# Designing an antibody Fv against an Hpt domain-containing protein

The target is the Hpt domain-containing protein of Litoreibacter albidus.

Target sequence: MTQTSAVQIGLERIKLRFLSQLDDKLDLLELQLDQLLIPQKRANAMRAIQAEAHKISGTAPVIGLPELGSVAATVDTAIAGLSASAMTESVTRRLQAQVELLLETGALAVQGMSPDQ

Starting Fv, numbered sequentially along each chain: VH: EVQLQESGPSLVKPSQTLSLTCSVTGVSITDYVWNWIRKFPGNKFEYMGYIDYDGFAQYNPSLKSRISFTRDTSKNQFYLKLNSVTTEDTATYYCAIMFKGIWGAGTTVTVSS VL: DVVMTQSPVSLPVSLGDQASISCRSSQSLQLGGGINNLHWFLQKPGQSPKLLIYKASNRFSGVPDRFSGSGSGTDFTFKISRVEAEDLGVYFCFQNKGRLFTFGGGTKLEIK

Backbone model:
């Protein structure tokens, strides 16, 4: 048949694998979000969140999830500019809100929500 | 056209396990996340959870001790088991793709002695 | 759990009337970027649920423009500009925060 069909099947397979892994990553992000509130665990939580956000930001746009990619990139960039030892309550709550947006955007993606379908 | 059809017993005795099947045509069940929802008498819906396209499940915490989802990709079916049922589990059970607007017709299950 | 409260429980109308249904949530459903994670469906008698509105204000494919949704945060409204006979049934709001869906108690739209 056509090479376009083979390429489309390959991209769809990559997207489905990503979405399966994303569902697992949401569980990890929820755990790490809770640990941001604990000062002695905050540095590890920030690194773990940033690692996941970085991976999502690199992959999601390519497979047709640009909003998810953008939200993830925002989290990645926000953490890159922060130090866990200098986190105030207001900075922590702001990061928390950004991670919550990533979680909820990811949950919609897992459920297959698309306005244009 | 994607179609969903729930099937299973219409009557189950208390303390038994309710087993339901959702049969899917028009797409592979590996292409979407598949949801179970039930509607109690009186128009009260309760979300039960979903099974993802790799076969991993997420459950409503209120049901987590009693519920499991599995699937058979070769039959293009996914399954609900609800253990230790009581009369409070009497409901119409639906399978659905929530944001495609595609629900099965529902199957009514009565739990009675 | 996010509790969803719908009003009214029953909404008698005449054909051609405007209908308005309220949905309130116990927690904010607003995400960043102004997105509200609140949705509406209709269940007609003897039929399966039909999605109407998603993300508070977006009509699902094939839904007539007489249906609309609005609101943000914790307070949302669904409207039908001119009720037709095929619109009768029970309307529900629902949300999916934390991958757990919860539903309003429903509003029955019926002819006076």
């Amino acid at each position: 048949m056509t090479q376009t069909s083979a390429v489309q099947i390959g991209l769809e397979r990559i997207k489905l694998r990503f979405l399966s892994q994303l569902d697992d990553k949401l569980d990890l992000l929820e755990l790490q979000l809770d640990q941001l509130l604990i000062p002695q665990k905050r540095a590890n939580a920030m690194r773990a969140i940033q690692a996941e956000a970085h991976k999502i930001s690199g992959t999601a746009p390519v497979i047709g999830l640009p909003e998810l990619g953008s939200v993830a990139a925002t989290v990645d960039t926000a953490i890159a500019g922060l130090s866990a030892s200098a986190m105030t309550e207001s900075v922590t709550r702001r990061l928390q809100a950004q991670v919550e947006l990533l979680l909820e955007t990811g949950a919609l993606a897992v459920q297959g929500m698309s306005p244009d379908q | 056209e994607v179609q969903l059809q729930e099937s299973g017993p219409s009557l189950v005795k208390p303390s038994q396990t309710l087993s339901l099947t959702c049969s899917v045509t028009g797409v592979s069940i590996t292409d979407y996340v598949w949801n179970w929802i039930r509607k109690f008498p009186g128009n009260k819906f309760e979300y039960m959870g979903y099974i993802d396209y790799d076969g991993f499940a997420q459950y409503n915490p209120s049901l987590k001790s009693r519920i499991s989802f599995t699937r058979d990709t070769s039959k293009n079916q996914f399954y609900l088991k609800l253990n230790s049922v009581t009369t409070e589990d009497t409901a119409t059970y639906y399978c659905a793709i929530m944001f495609k607007g595609i629900w099965g017709a529902g199957t009514t299950v009565t739990v009675s002695s | 759990d996010v509790v969803m409260t719908q009003s009214p429980v029953s909404l008698p109308v005449s054909l051609g009337d405007q209908a308005s249904i309220s949905c309130r949530s116990s927690q904010s459903l607003q995400l960043g970027g102004g997105i509200n994670n609140l949705h509406w469906f209709l269940q007609k008698p003897g039929q399966s649920p039909k999605l109407l509105i998603y993300k508070a204000s977006n009509r699902f494919s094939g839904v007539p423009d007489r249906f609309s949704g609005s609101g943000s945060g914790t307070d949302f409204t669904f409207k039908i500009s001119r009720v037709e006979a095929e619109d009768l049934g029970v309307y529900f709001c629902f949300q999916n925060k934390g991958r757990l869906f919860t539903f309003g108690g429903g509003t029955k739209l019926e002819i006076k």

All structures and outcomes here are computed predictions, not measurements.

## Round 1: VH Y50→E

Problem: How should VH Y50→E rank against the starting design, our first template, in predicted binding?

Solution: Far below it. In CDR-H2, Y50 hydrogen-bonds to target D23 and rests against D23 and V110. The variant cannot be placed reliably, plausibly because glutamate removes the ring and brings negative charge toward an aspartate.

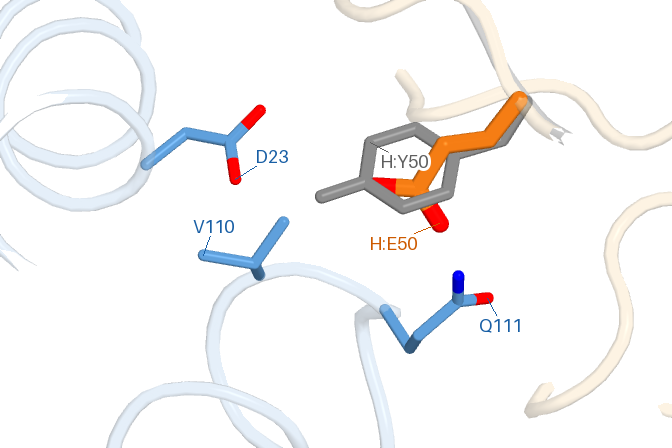
VH Y50→E overlaid on the template's pose, with the old side chain gray, the new orange, and target D23, V110 and Q111 blue. Here and below, any dashes link polar atoms that lie close in one sampled model; the description keeps to bonds found in a majority of the models.

## Round 2: VH Q58→R

Problem: What would you anticipate for modelled binding with VH Q58→R?

Solution: An improvement. The CDR-H2 glutamine hydrogen-bonds to target D27, whereas arginine forms salt bridges with both D23 and D27. Positive charge appears to suit this acidic helix face. Although VL K55 loses its packing with target M113, this variant becomes the template.

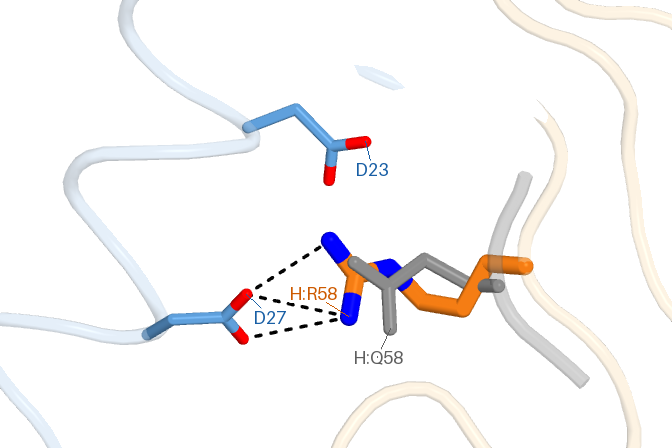
VH Q58→R beside target D23 and D27.

## Round 3: VH F99→M and VL N37→L

Problem: What verdict would you give VH F99→M with VL N37→L?

Solution: Unfavourable; predicted binding falls sharply. F99 in CDR-H3 lies against target L108, Q111 and M113, while N37 in CDR-L1 only grazes E104 and L108. Flexible methionine may replace the flat ring poorly, but there is no dependable structure, and either substitution could be responsible.

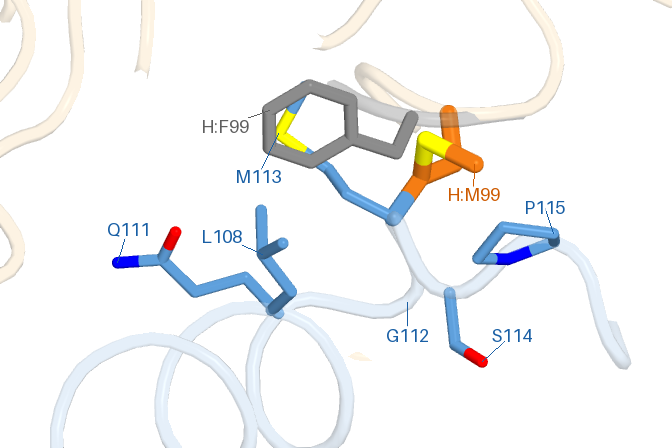
VH F99→M with target L108, Q111 and M113.

## Round 4: VH N35→D

Problem: Is VH N35→D likely to strengthen computed binding?

Solution: No, it is predicted to weaken it greatly. N35 in CDR-H1 hydrogen-bonds to target Q111, and the variant's placement is uncertain. Aspartate is similar in size, so its charge or its inability to donate a hydrogen bond is the likely problem.

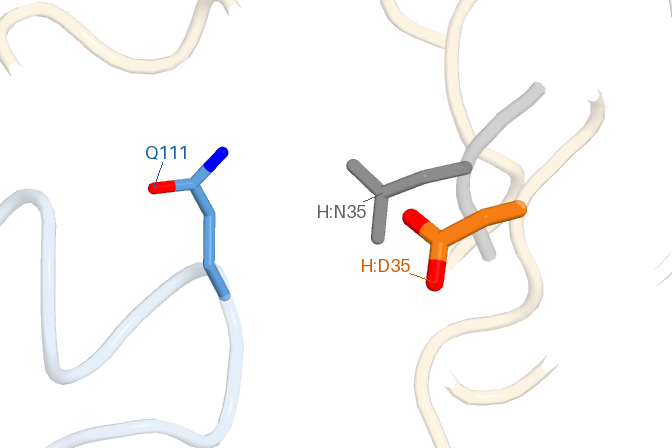
VH N35→D beside target Q111.

## Round 5: VH F99→E and VL F101→H

Problem: Do VH F99→E and VL F101→H make a weaker predicted binder?

Solution: Yes, much weaker. VH position 99 trades target L108, Q111 and M113 for G112 alone. In CDR-L3, histidine merely brushes target Q111, where phenylalanine packs, and the VH N35 hydrogen bond to Q111 disappears. Stripping the aromatic packing around Q111 probably outweighs the contacts gained elsewhere.

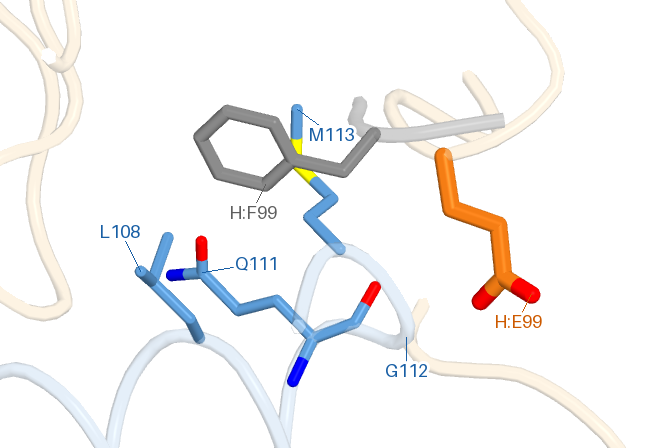
VH F99→E with target L108, Q111, G112 and M113.

## Round 6: VL G32→L and VL G98→K

Problem: Where does VL G32→L with VL G98→K rank in predicted binding?

Solution: Far above the template, which it replaces. In CDR-L1, G32 hardly reaches target A97 and L101, but leucine packs against Q98 and L101. In CDR-L3, lysine keeps glycine's backbone hydrogen bond to target E104. VL K55 also regains target M113. Added nonpolar contact is a plausible cause, though neither substitution is tested alone.

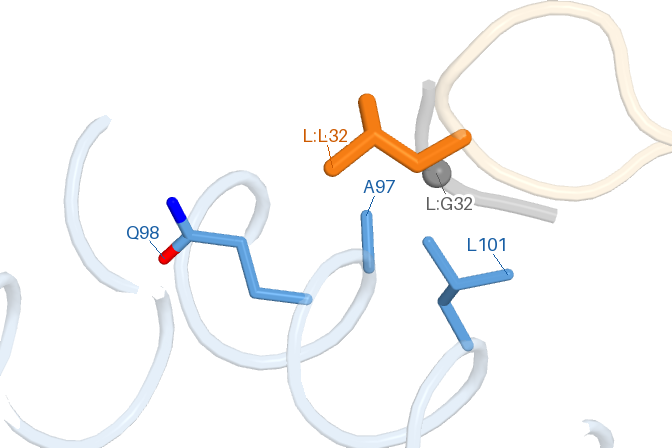
VL G32→L with target A97, Q98 and L101.

## Round 7: VH Y50→F

Problem: If you try VH Y50→F, what do you expect?

Solution: A steep decline in predicted binding, with no trustworthy pose. Phenylalanine keeps the ring but lacks the hydroxyl that hydrogen-bonds to target D23. Together with the glutamate result, this suggests that the position needs a hydrogen-bond donor.

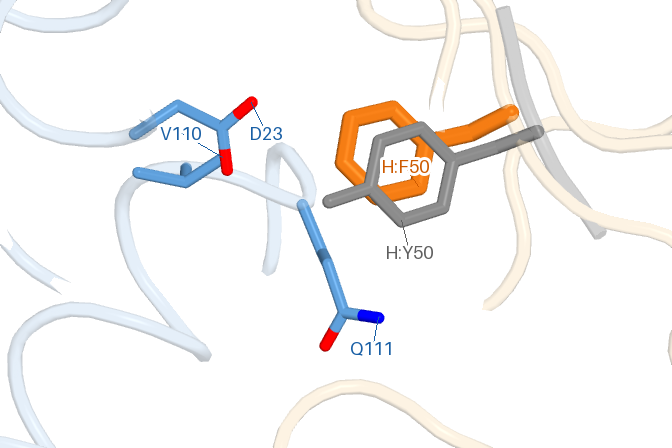
VH Y50→F with target D23, V110 and Q111.

## Round 8: VH D31→E and VH F99→L

Problem: How would you judge VH D31→E with VH F99→L?

Solution: Unfavourable; modelled binding drops a long way. Either acid at CDR-H1 position 31 only skims target L16. Leucine at 99 keeps target M113 but loses packing with L108 and Q111 and a backbone hydrogen bond to Q117. The contacts point to the missing ring, without isolating it.

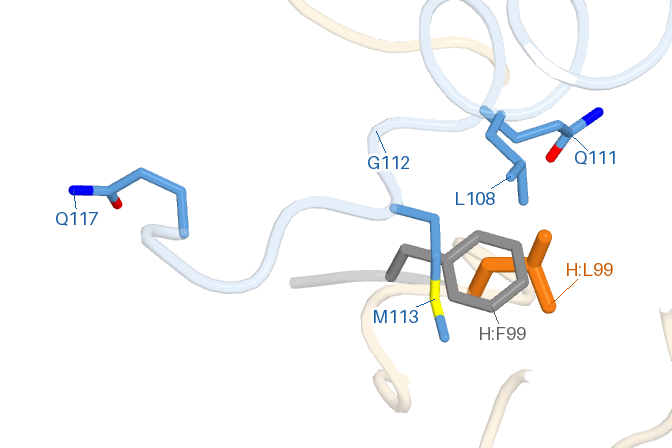
VH F99→L with target L108, Q111, M113 and Q117.

## Round 9: VH T30→L and VL Y54→Q

Problem: Are VH T30→L and VL Y54→Q likely to strengthen predicted binding?

Solution: No, they are expected to weaken it severely. T30 in CDR-H1 scarcely meets target L16, while framework Y54 lies against target M113 and Q117. Losing aromatic cover for that loop may matter, but the pair yields no reliable complex to check.

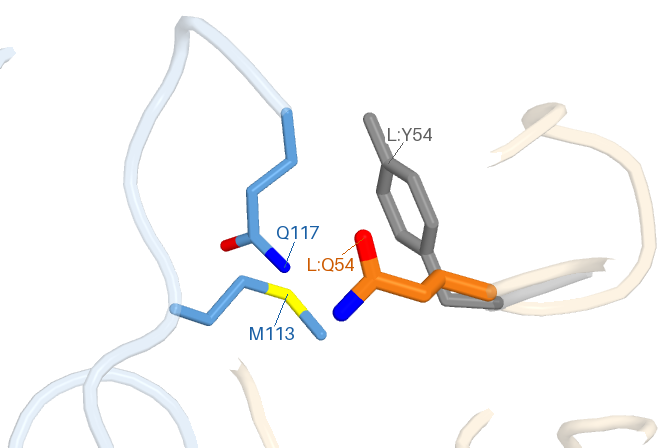
VL Y54→Q overlaid on the template's pose, with target M113 and Q117.

## Round 10: VL N96→G

Problem: Does VL N96→G weaken modelled binding?

Solution: Yes, it does. N96 in CDR-L3 lightly touches target E104 and L108; glycine retains only the touch on E104. Such faint contacts explain little. A looser loop may contribute, as may a new close approach between two acids, VH D52 and target D24.

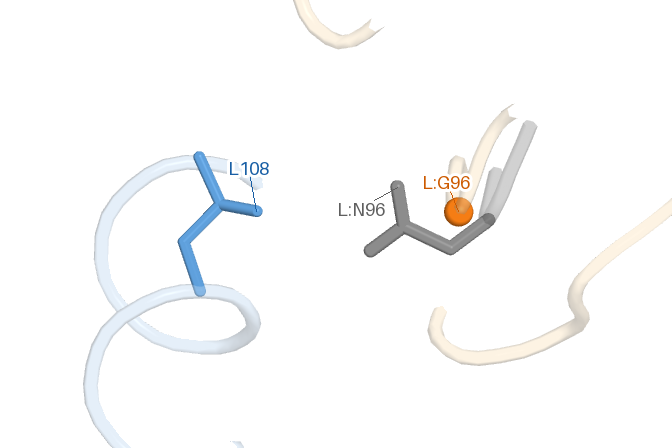
VL N96→G beside target L108.

## Round 11: VH V33→L and VL G33→N

Problem: How should VH V33→L with VL G33→N rank in computed binding?

Solution: Above the template, so both are carried forward. Leucine in CDR-H1 keeps valine's packing with target V110, and asparagine in CDR-L1 reaches target L101, where glycine has no consistent contact. VH D52 gains a hydrogen bond to target S20 and VL K97 a salt bridge to E100, while VL K55 loses target E67 and M113. The benefit may be spread across these adjustments.

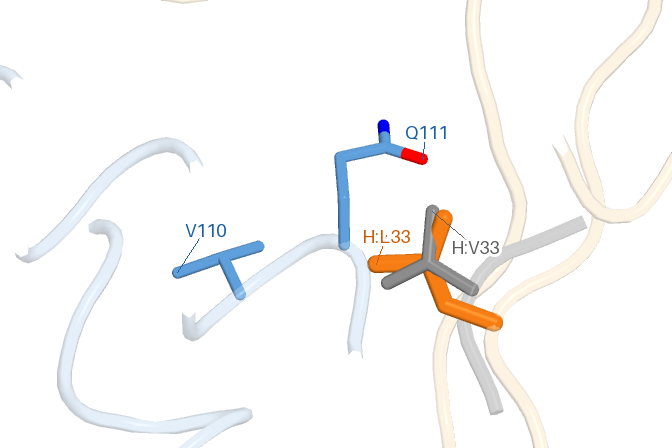
VH V33→L with target V110 and Q111.

## Round 12: VH T30→S and VH Y53→L

Problem: What outcome would you anticipate from VH T30→S with VH Y53→L?

Solution: A large decline in predicted binding. Position 30 loses its backbone hydrogen bond to target R13. Y53 in CDR-H2 covers target L16 and L19 and hydrogen-bonds to the V110 backbone; leucine meets L16 and S20 but has no hydroxyl for that bond. Either loss could contribute.

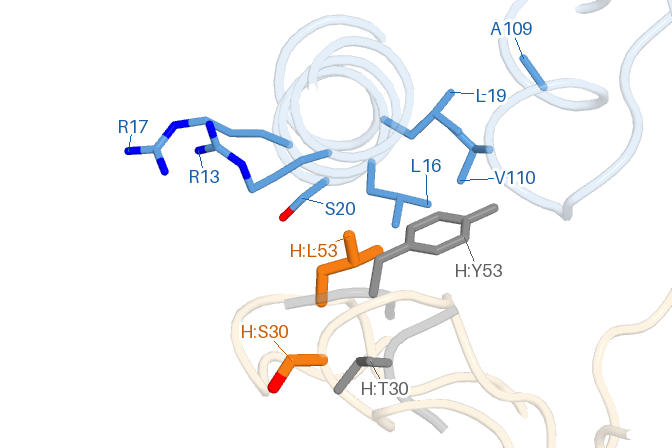
VH Y53→L and T30→S with target R13, L16, L19, S20 and V110.

## Round 13: VH F99→S and VL N96→S

Problem: What is your verdict on VH F99→S with VL N96→S?

Solution: Unfavourable; computed binding goes down. VH S99 contacts target G112 instead of L108, Q111 and M113. VL position 96 exchanges several faint contacts for packing with M113, which VL H39 also reaches. This may partly offset the lost ring.

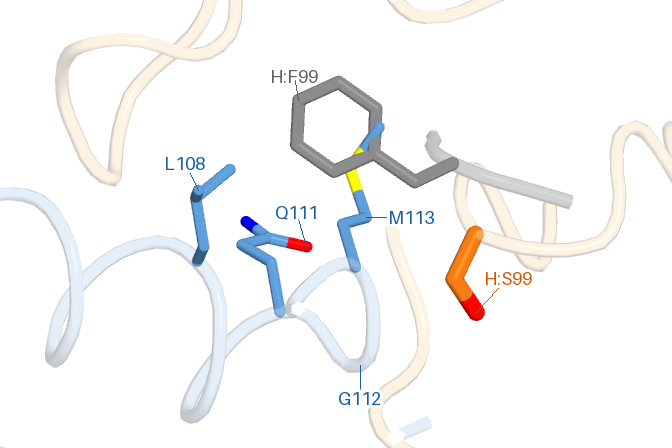
VH F99→S with target L108, Q111, G112 and M113.

## Round 14: VH Y53→T and VL R99→Y

Problem: Is VH Y53→T with VL R99→Y likely to improve modelled binding?

Solution: No, the prediction is far weaker binding, with no settled pose. R99 in CDR-L3 forms salt bridges with target D23, D27 and E30, which neutral tyrosine cannot reproduce. Threonine is probably too short to span target L16, L19 and V110 as VH Y53 does. The two effects cannot be separated.

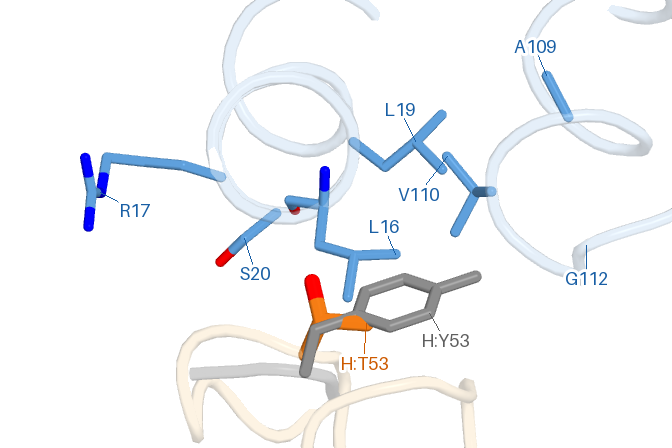
VH Y53→T overlaid on the template's pose, with target L16, L19 and V110.

## Round 15: VH L33→Q and VL N58→L

Problem: Do VH L33→Q and VL N58→L weaken predicted binding?

Solution: Yes, greatly. Leucine at VH 33 packs against target V110, whereas glutamine only grazes D23, V110 and Q111. VH N35 also loses its hydrogen bond to Q111. Position 58 in CDR-L2 has no steady contact either way, so the polar group beside V110 is the likelier cause.

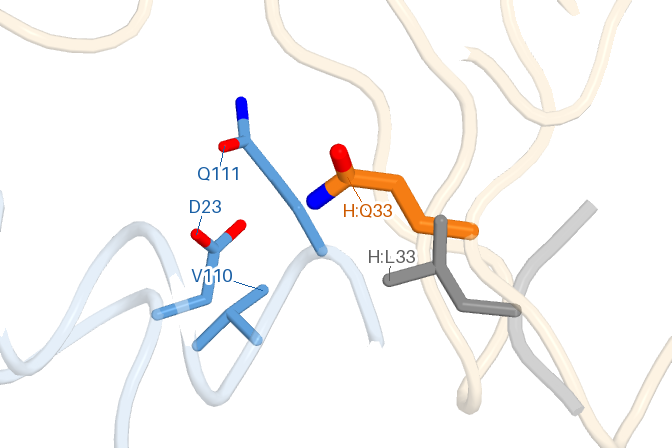
VH L33→Q with target D23, V110 and Q111.

## The resulting design

The best design is the round 11 template, carrying VH V33→L and Q58→R with VL G32→L, G33→N and G98→K. Its predicted binding is far better than the starting design's, and its interface is modelled with confidence.

Final sequence: VH: EVQLQESGPSLVKPSQTLSLTCSVTGVSITDYLWNWIRKFPGNKFEYMGYIDYDGFARYNPSLKSRISFTRDTSKNQFYLKLNSVTTEDTATYYCAIMFKGIWGAGTTVTVSS VL: DVVMTQSPVSLPVSLGDQASISCRSSQSLQLLNGINNLHWFLQKPGQSPKLLIYKASNRFSGVPDRFSGSGSGTDFTFKISRVEAEDLGVYFCFQNKKRLFTFGGGTKLEIK

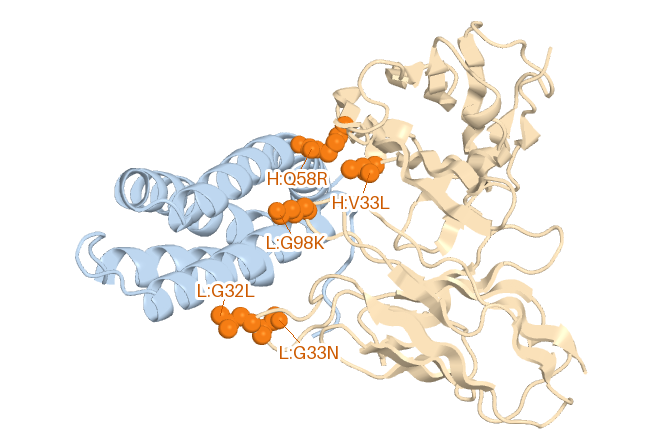
The final complex, with the target pale blue, the binder pale orange, and side chains that differ from the start as orange spheres.

## What this target wants

The predictions favour positive charge facing target D23, D27 and E30, supplied by arginines at VH 58 and VL 99. They also favour neutral hydrogen-bond donors: tyrosine at VH 50 for target D23, and asparagine at VH 35 for target Q111.

On the less direct evidence of paired substitutions, they favour aromatic rings at VH 99, VL 54 and VL 101 around target L108, Q111 and M113, and tyrosine at VH 53 over L16 and L19. Leucine suits VH 33 beside target V110, while VL L32 and N33 cover target A97, Q98 and L101.

They disfavour acids at VH 35 or 50, removing the VH Y50 hydroxyl, and glycine at VL 96. Every variant that replaces one of those rings or VL R99, or makes VH 33 polar, is also predicted to bind less well.